# Designing a nanobody against ribosomal protein bL17

A leucine lies on a strand among arginines and lysines at the surface of the target, bL17, a protein of the bacterial large ribosomal subunit. All structures and outcomes here come from prediction, with no measurement of binding.

Target sequence: MLHRKKGRKFGRKRDQHKALLKSMARSLILHEKIKTTHAKAKELAPYVEKLITRAKKNNLQAHRMIARVLDDKPRKKLVNEITKKYDKRQGGYTRITRLGARKSDSAQMAIIEFV

Starting nanobody: QVQLVETGGGSVQAGDSLTLSCAASERLSSNTYLGWYRQVPGKEREPVAALYIRTGSTNYADSVEGRFTISRDNAKNTMYLRMSSLKPEDTAVYYCAAHETSGMIVKPSYWGQGTQVTVSS

Predicted complex (target, then binder):
Amino acid sequence: MLHRKKGRKFGRKRDQHKALLKSMARSLILHEKIKTTHAKAKELAPYVEKLITRAKKNNLQAHRMIARVLDDKPRKKLVNEITKKYDKRQGGYTRITRLGARKSDSAQMAIIEFV
Amino acid sequence: QVQLVETGGGSVQAGDSLTLSCAASERLSSNTYLGWYRQVPGKEREPVAALYIRTGSTNYADSVEGRFTISRDNAKNTMYLRMSSLKPEDTAVYYCAAHETSGMIVKPSYWGQGTQVTVSS
């Protein structure tokens, strides 16, 4: 047996992480303000801010790119409602407010919202 | 619409105690995170202490653990921050906040206007 064991499992953890970010981005875009752990909020902020920066281009290429991440409802809300607030602003589209720990696992909780 | 009003700030000496109060204009739901935050000029607000109404669970910043105690009087819609063994580095504007939640979704947060605490050496 000369098969390498590494490599077979690398993609699973990364794929699960990307799916989590996409799901949280969907929720943030639909609700504009969500509660999550502080660690997840810190990862989500740049992810969503990149989507807004791309949506500001407002062309076919940008819309196709965003459609690979978001289904129709959150994509339309992002492009047609949320992004329009930031025509003159470059970056800093989200704010994170710490809440404190959950009792169950002491994870630091936070709110992330659009400014 | 909930109004939060902080009282109890002031100037004290290192080693003294001080209690801040935060009165809410109406009853808060059990799905509310209450918090004390502080801000030094030029820095962002940092959490100091938090309390989750439903469970009574509390949390503290490392810098204040063992010295500060957050508590709540449900009958008066008031929360407190009891600060003991105060240090000059505790000098800041202290804000109370209420964050009502429903699962992941958060309603607009309520913030007080802040109260100054100054600790001299």

Numbering runs sequentially along each chain, not by an antibody scheme. Mutations are always in the nanobody, and each design builds on the best so far, called the working design.

1. What follows from glutamate in place of Ala50, leucine in place of Gly103, valine in place of Ile105 and tyrosine in place of Pro108? Gly103's backbone hydrogen-bonds to target Lys35 and Ile105 rests on target His31, while the other two only graze the surface. Predicted affinity is much lower, and no reliable binding position emerges. Leucine may crowd the CDR3 loop, but no mutation is isolated.

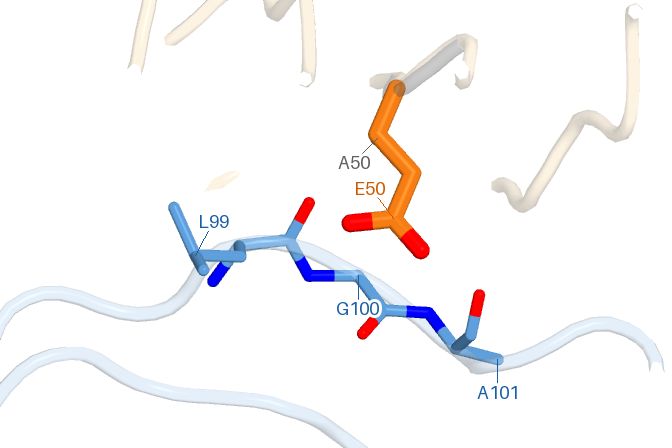
Glutamate in place of Ala50 is overlaid on the earlier pose near target Leu99, Gly100 and Ala101, with the old side chain gray, the new orange and the target blue. The close-ups each come from a single predicted structure, whose polar contacts are dashed; some don't hold up in repeat predictions, and the text doesn't count them.

2. What about isoleucine in place of Tyr33, serine in place of Thr55, arginine in place of His99 and arginine in place of Lys107? Tyr33 meets target Lys35 and Leu99, Thr55 target Lys103, and His99 target Ile111, while Lys107 brushes target Lys33. Predicted affinity is far lower, with placement uncertain. Arg99 may be a poor partner for the hydrophobic target Ile111.

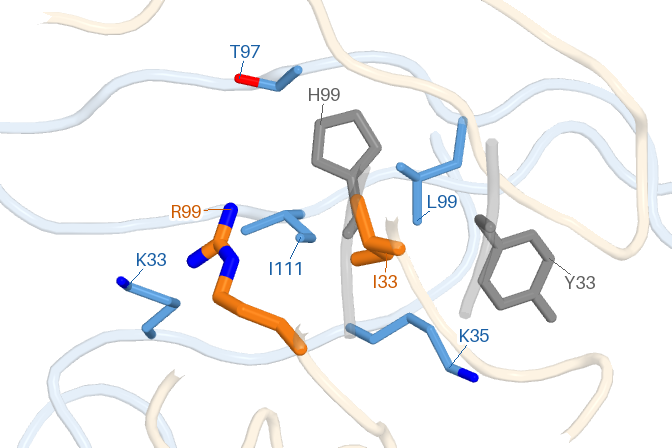
Isoleucine in place of Tyr33 and arginine in place of His99 appear with target Lys35, Leu99 and Ile111.

3. How do alanine in place of Tyr33, glutamate in place of Met104, valine in place of Lys107 and asparagine in place of Ser109 fare? Besides the Tyr33 and Lys107 contacts, Met104 lies against target Ile34 and pairs backbones with target Lys35, and Ser109 hydrogen-bonds to target Lys33. Much lower predicted affinity results, without a dependable pose. One possible cost is putting a charge beside target Ile34.

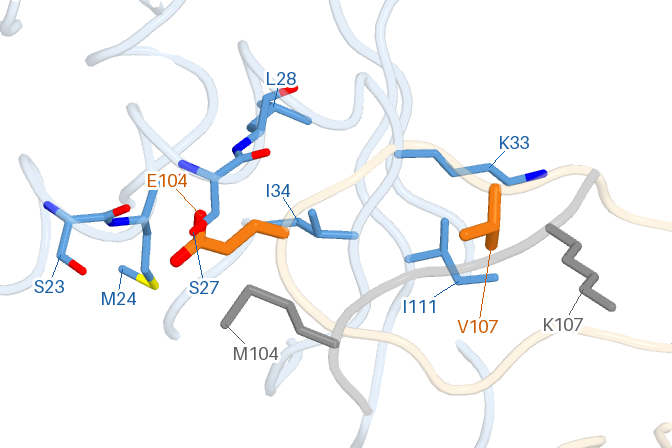
Glutamate in place of Met104 and valine in place of Lys107 are overlaid on the earlier pose near target Met24, Lys33 and Ile34.

4. What happens with tryptophan in place of both Tyr33 and Thr101, aspartate in place of Ser57 and alanine in place of Met104? Tyr33, Thr101 and Met104 all contact target Lys35, while Ser57 has no regular partner. Predicted affinity is far lower and the interface unresolved. Two large rings may crowd that lysine.

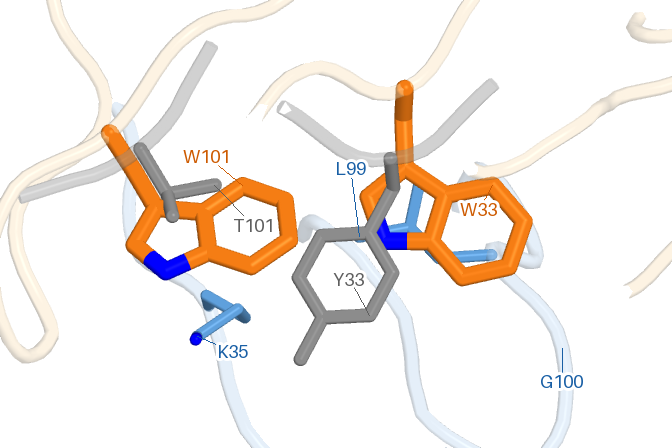
Tryptophans in place of Tyr33 and Thr101 appear with target Lys35 and Leu99.

5. What does methionine in place of Tyr33 do alone? The CDR1 tyrosine sits against target Lys35 and Leu99. This mutation leaves predicted affinity much lower, with no trustworthy contacts to examine. A flexible chain may support this patch less well than the ring.

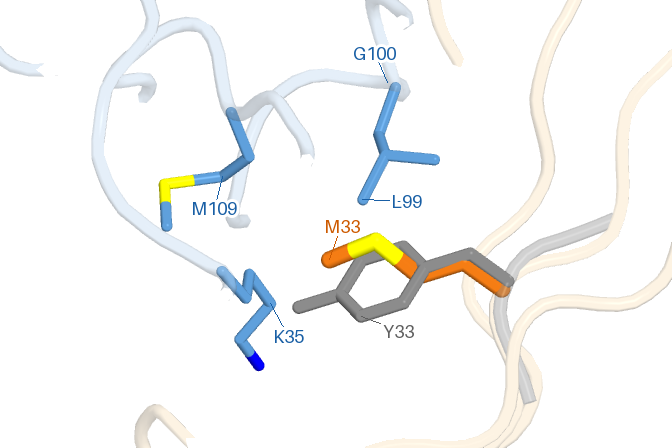
Methionine in place of Tyr33 appears with target Lys35, Leu99 and Met109.

6. And tyrosine in place of Val106? This CDR3 valine nestles among target Lys33, Ile34, Lys35 and Ile111. Predicted affinity is far lower, and the nanobody finds no clear position. The space probably cannot hold an aromatic ring.

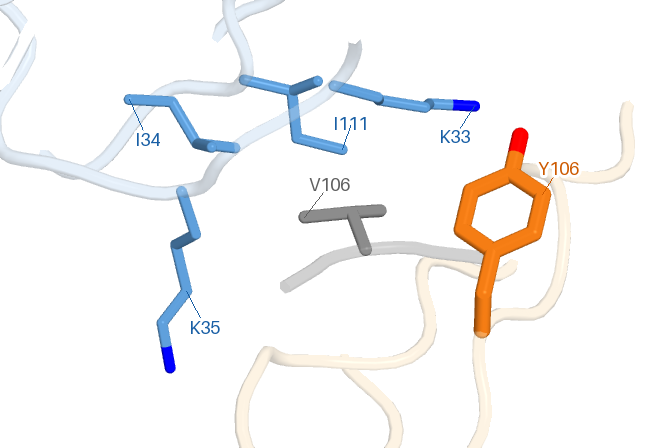
Tyrosine in place of Val106 is overlaid on the earlier pose among target Lys33, Ile34, Lys35 and Ile111.

7. What comes of serine in place of both Thr55 and Pro108, with arginine in place of Lys107? Thr55 touches target Lys103, and the others skim target Lys33. Predicted affinity is higher, making this the working design. Ser55 and Arg107 hold no lasting contacts and Ser108 still only skims target Lys33, so the contacts leave the gain unexplained.

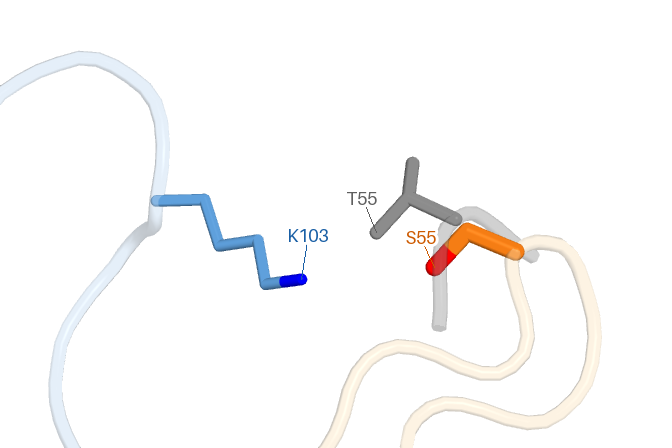
Serine in place of Thr55 appears with target Lys103.

8. How about glutamate in place of Tyr33, tyrosine in place of Gly103 and alanine in place of Ile105? Tyr33 now adds a hydrogen bond to target Lys35, Gly103 grazes that lysine, and Ile105 covers target His31. Predicted affinity is much lower, with no convincing pose. Lost hydrophobic packing or added bulk at the glycine could be responsible.

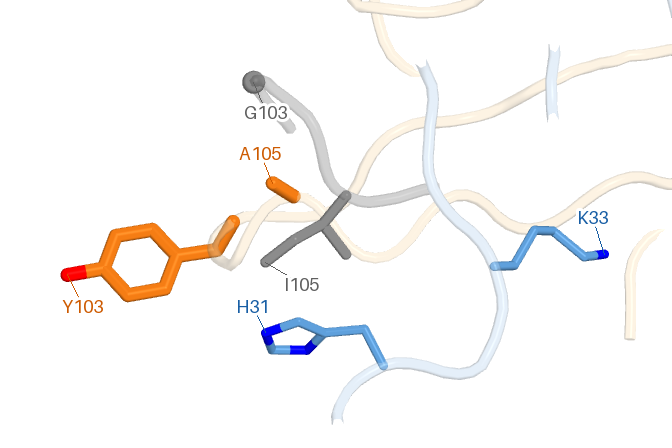
Tyrosine in place of Gly103 and alanine in place of Ile105 are overlaid on the earlier pose near target His31 and Lys33.

9. What does isoleucine in place of Tyr33 do by itself? The tyrosine lies against target Leu99 and Lys35, hydrogen-bonding to the latter. Predicted affinity is higher, and the mutation is kept. Ile33 retains only the Leu99 contact, while nanobody Asn59 gains a hydrogen bond to that leucine's backbone and Met104 reaches target Ser27. A compact, branched side chain may seat better than tyrosine or methionine, though methionine was tried in an earlier background. The loss in design 2 probably involved its other mutations.

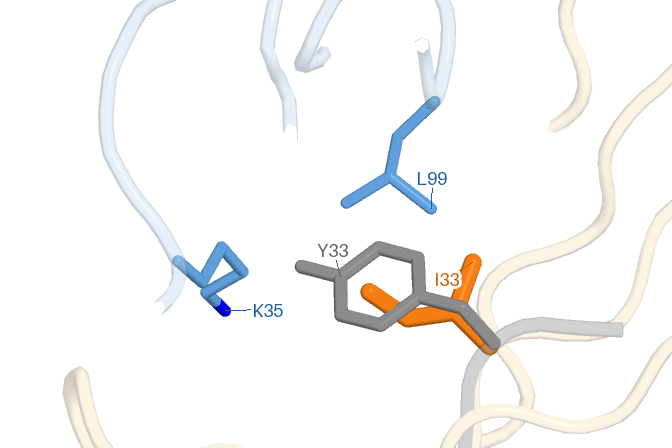
Isoleucine in place of Tyr33 appears with target Lys35 and Leu99.

10. What follows from proline in place of Ser57, arginine in place of Ile105 and tyrosine in place of both Gly103 and Ser109? In that order, the old residues touch target Lys103, rest on His31, graze Lys35 and hydrogen-bond to Lys33. Predicted affinity is far lower, and placement is unreliable. Proline may strain CDR2, or the larger side chains may crowd CDR3.

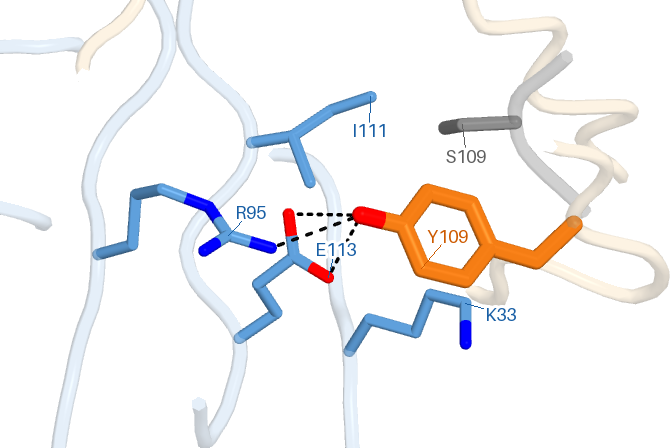
Tyrosine in place of Ser109 appears with target Lys33, Arg95 and Ile111.

11. How do methionine in place of Tyr52, leucine in place of Ile53, tyrosine in place of Ser55 and threonine in place of Ser109 fare? Tyr52 lightly touches target Leu99 through Arg102 and Met109, Ile53 and Ser55 lack regular partners, and Ser109 hydrogen-bonds to target Lys33. Higher predicted affinity carries all four into the working design. Met52 settles against target Leu99 and Met109, Tyr55 lies along target Arg102 and Lys103, Thr109 keeps the hydrogen bond, and Leu53 stays free. The nanobody shifts, and its framework Glu44 gains a salt bridge to target Arg95. Closer CDR2 packing plausibly contributes.

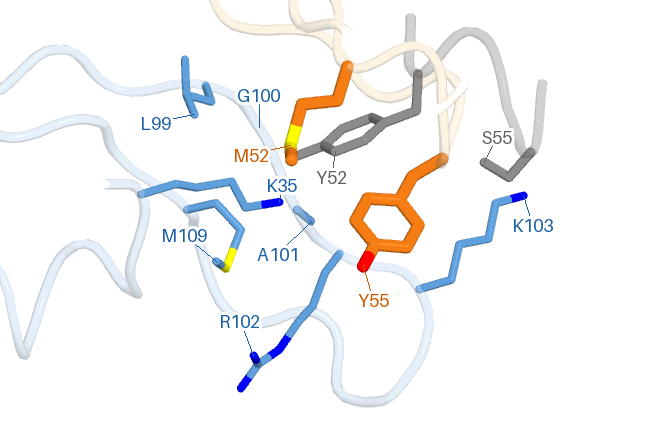
Methionine in place of Tyr52 and tyrosine in place of Ser55 appear with target Leu99, Arg102, Lys103 and Met109.

12. What about glutamine in place of Tyr55? The ring leans on target Arg102 and Lys103. Predicted affinity is essentially unchanged, and Tyr55 stays. Glutamine keeps the arginine contact and hydrogen-bonds to the lysine's backbone, apparently an even trade.

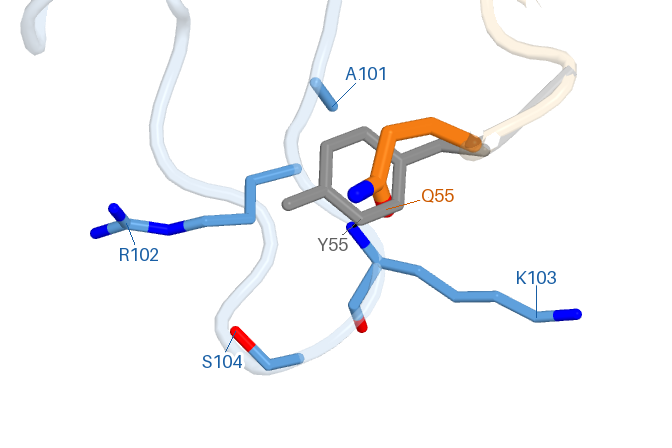
Glutamine in place of Tyr55 appears with target Arg102 and Lys103.

13. What happens with tyrosine in place of both Ala50 and Met104, threonine in place of Met52 and methionine in place of Ser57? Ala50 and Met52 share target Leu99, Ser57 hydrogen-bonds to the backbone of target Ala101, and Met104 touches target Met24 and Ile34. The design has much lower predicted affinity and no well-defined pose. Resizing so many contacting side chains probably spoils the fit.

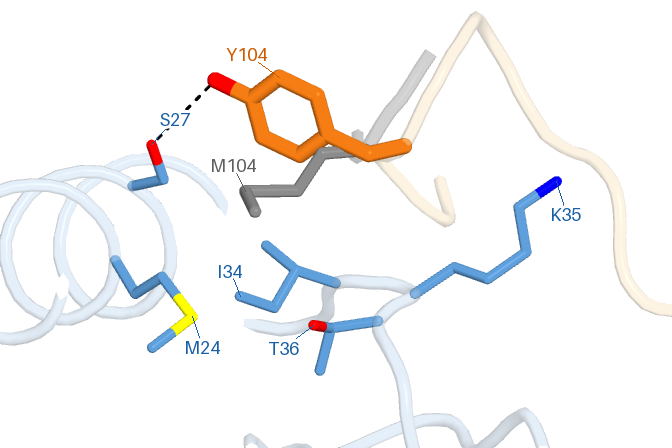
Tyrosine in place of Met104 appears with target Met24, Ile34 and Lys35.

14. And tyrosine in place of Met52 alone? The methionine spans target Leu99 and Met109. Predicted affinity is far lower. Tyr52 hydrogen-bonds to the backbone of target Leu99 and Gly100, but the nanobody shifts and loses the salt bridge to target Arg95. The new bonds apparently cannot make up for methionine's hydrophobic fit and the pose it supports.

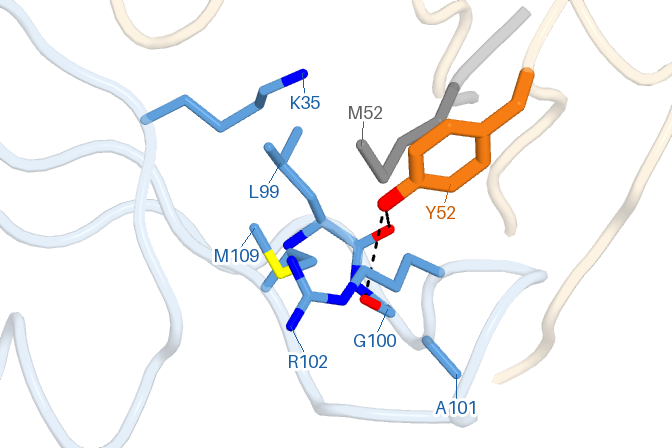
Tyrosine in place of Met52 appears with target Leu99, Gly100, Ala101 and Met109.

15. What comes of tyrosine in place of Thr32, phenylalanine in place of Met52, serine in place of Tyr55 and arginine in place of Ser102? Only Met52 and Tyr55 have consistent contacts, including target Leu99 and Arg102 respectively. Predicted affinity ends up much lower. Phe52 merely brushes target Leu99 and Ala101, the other three hold no contacts, and the pose shifts as in design 14. This suggests that ring shape, more than tyrosine's hydroxyl, is the trouble at position 52.

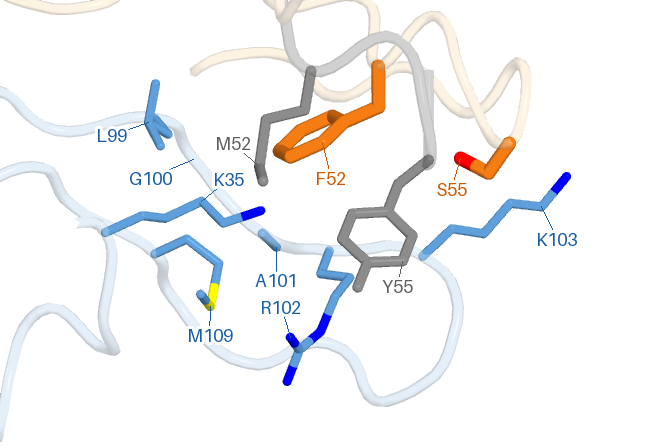
Phenylalanine in place of Met52 and serine in place of Tyr55 appear with target Leu99, Arg102, Lys103 and Met109.

16. How about glutamine in place of Ile33 and tryptophan in place of both Ala50 and Met104? Ile33 and Ala50 contact target Leu99, and Met104 meets target Met24 and Ile34. Predicted affinity is lower. Gln33 hydrogen-bonds to the backbone of target Leu99, Trp50 covers target Gly100 and Ala101, and Trp104 keeps its backbone pairing but rests on target Thr36. The shifted pose takes nanobody Met52 off the leucine, so lost packing there is a likely cost.

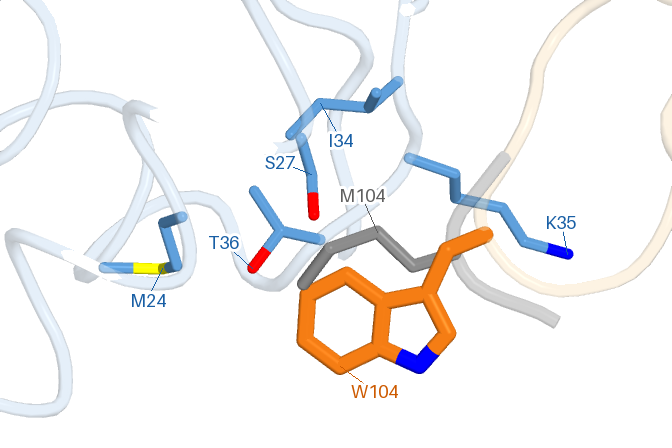
Tryptophan in place of Met104 appears with target Met24, Ile34, Lys35 and Thr36.

Design 11 is the best overall, with far higher predicted affinity than the start and a confidently modelled interface. It carries Ile33, Met52, Leu53, Tyr55, Arg107, Ser108 and Thr109.

Final nanobody: QVQLVETGGGSVQAGDSLTLSCAASERLSSNTILGWYRQVPGKEREPVAALMLRYGSTNYADSVEGRFTISRDNAKNTMYLRMSSLKPEDTAVYYCAAHETSGMIVRSTYWGQGTQVTVSS

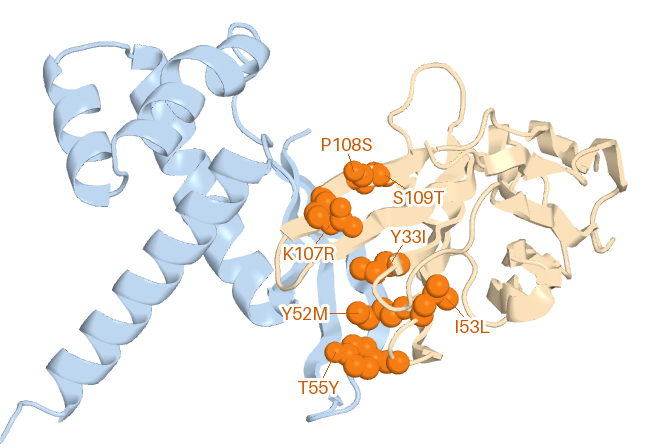
The final complex shows the target in pale blue and the nanobody in pale orange, with side chains that differ from the start as orange spheres.

The predictions favor nonaromatic, hydrophobic side chains around target Leu99, supplied by nanobody Ile33, Ala50 and Met52. In CDR3 they favor Met104 and a small Val106, which pair backbones with target Lys35 and Lys33 and both lie against target Ile34. Beside them, Ile105 covers target His31 and the small, polar Thr109 bonds to target Lys33. Acidic framework residues complement the basic surface, with Glu44 meeting target Arg89 and Arg95, and Asp62 meeting target Arg98. Nanobody position 55 accepts tyrosine or glutamine.

The clearest things to avoid in the nanobody are methionine at 33 and tyrosine at 52 or 106, each of which greatly lowers predicted affinity alone. Bulky replacements at 50, 103 and 104 also look unfavorable, though they appear only alongside other mutations.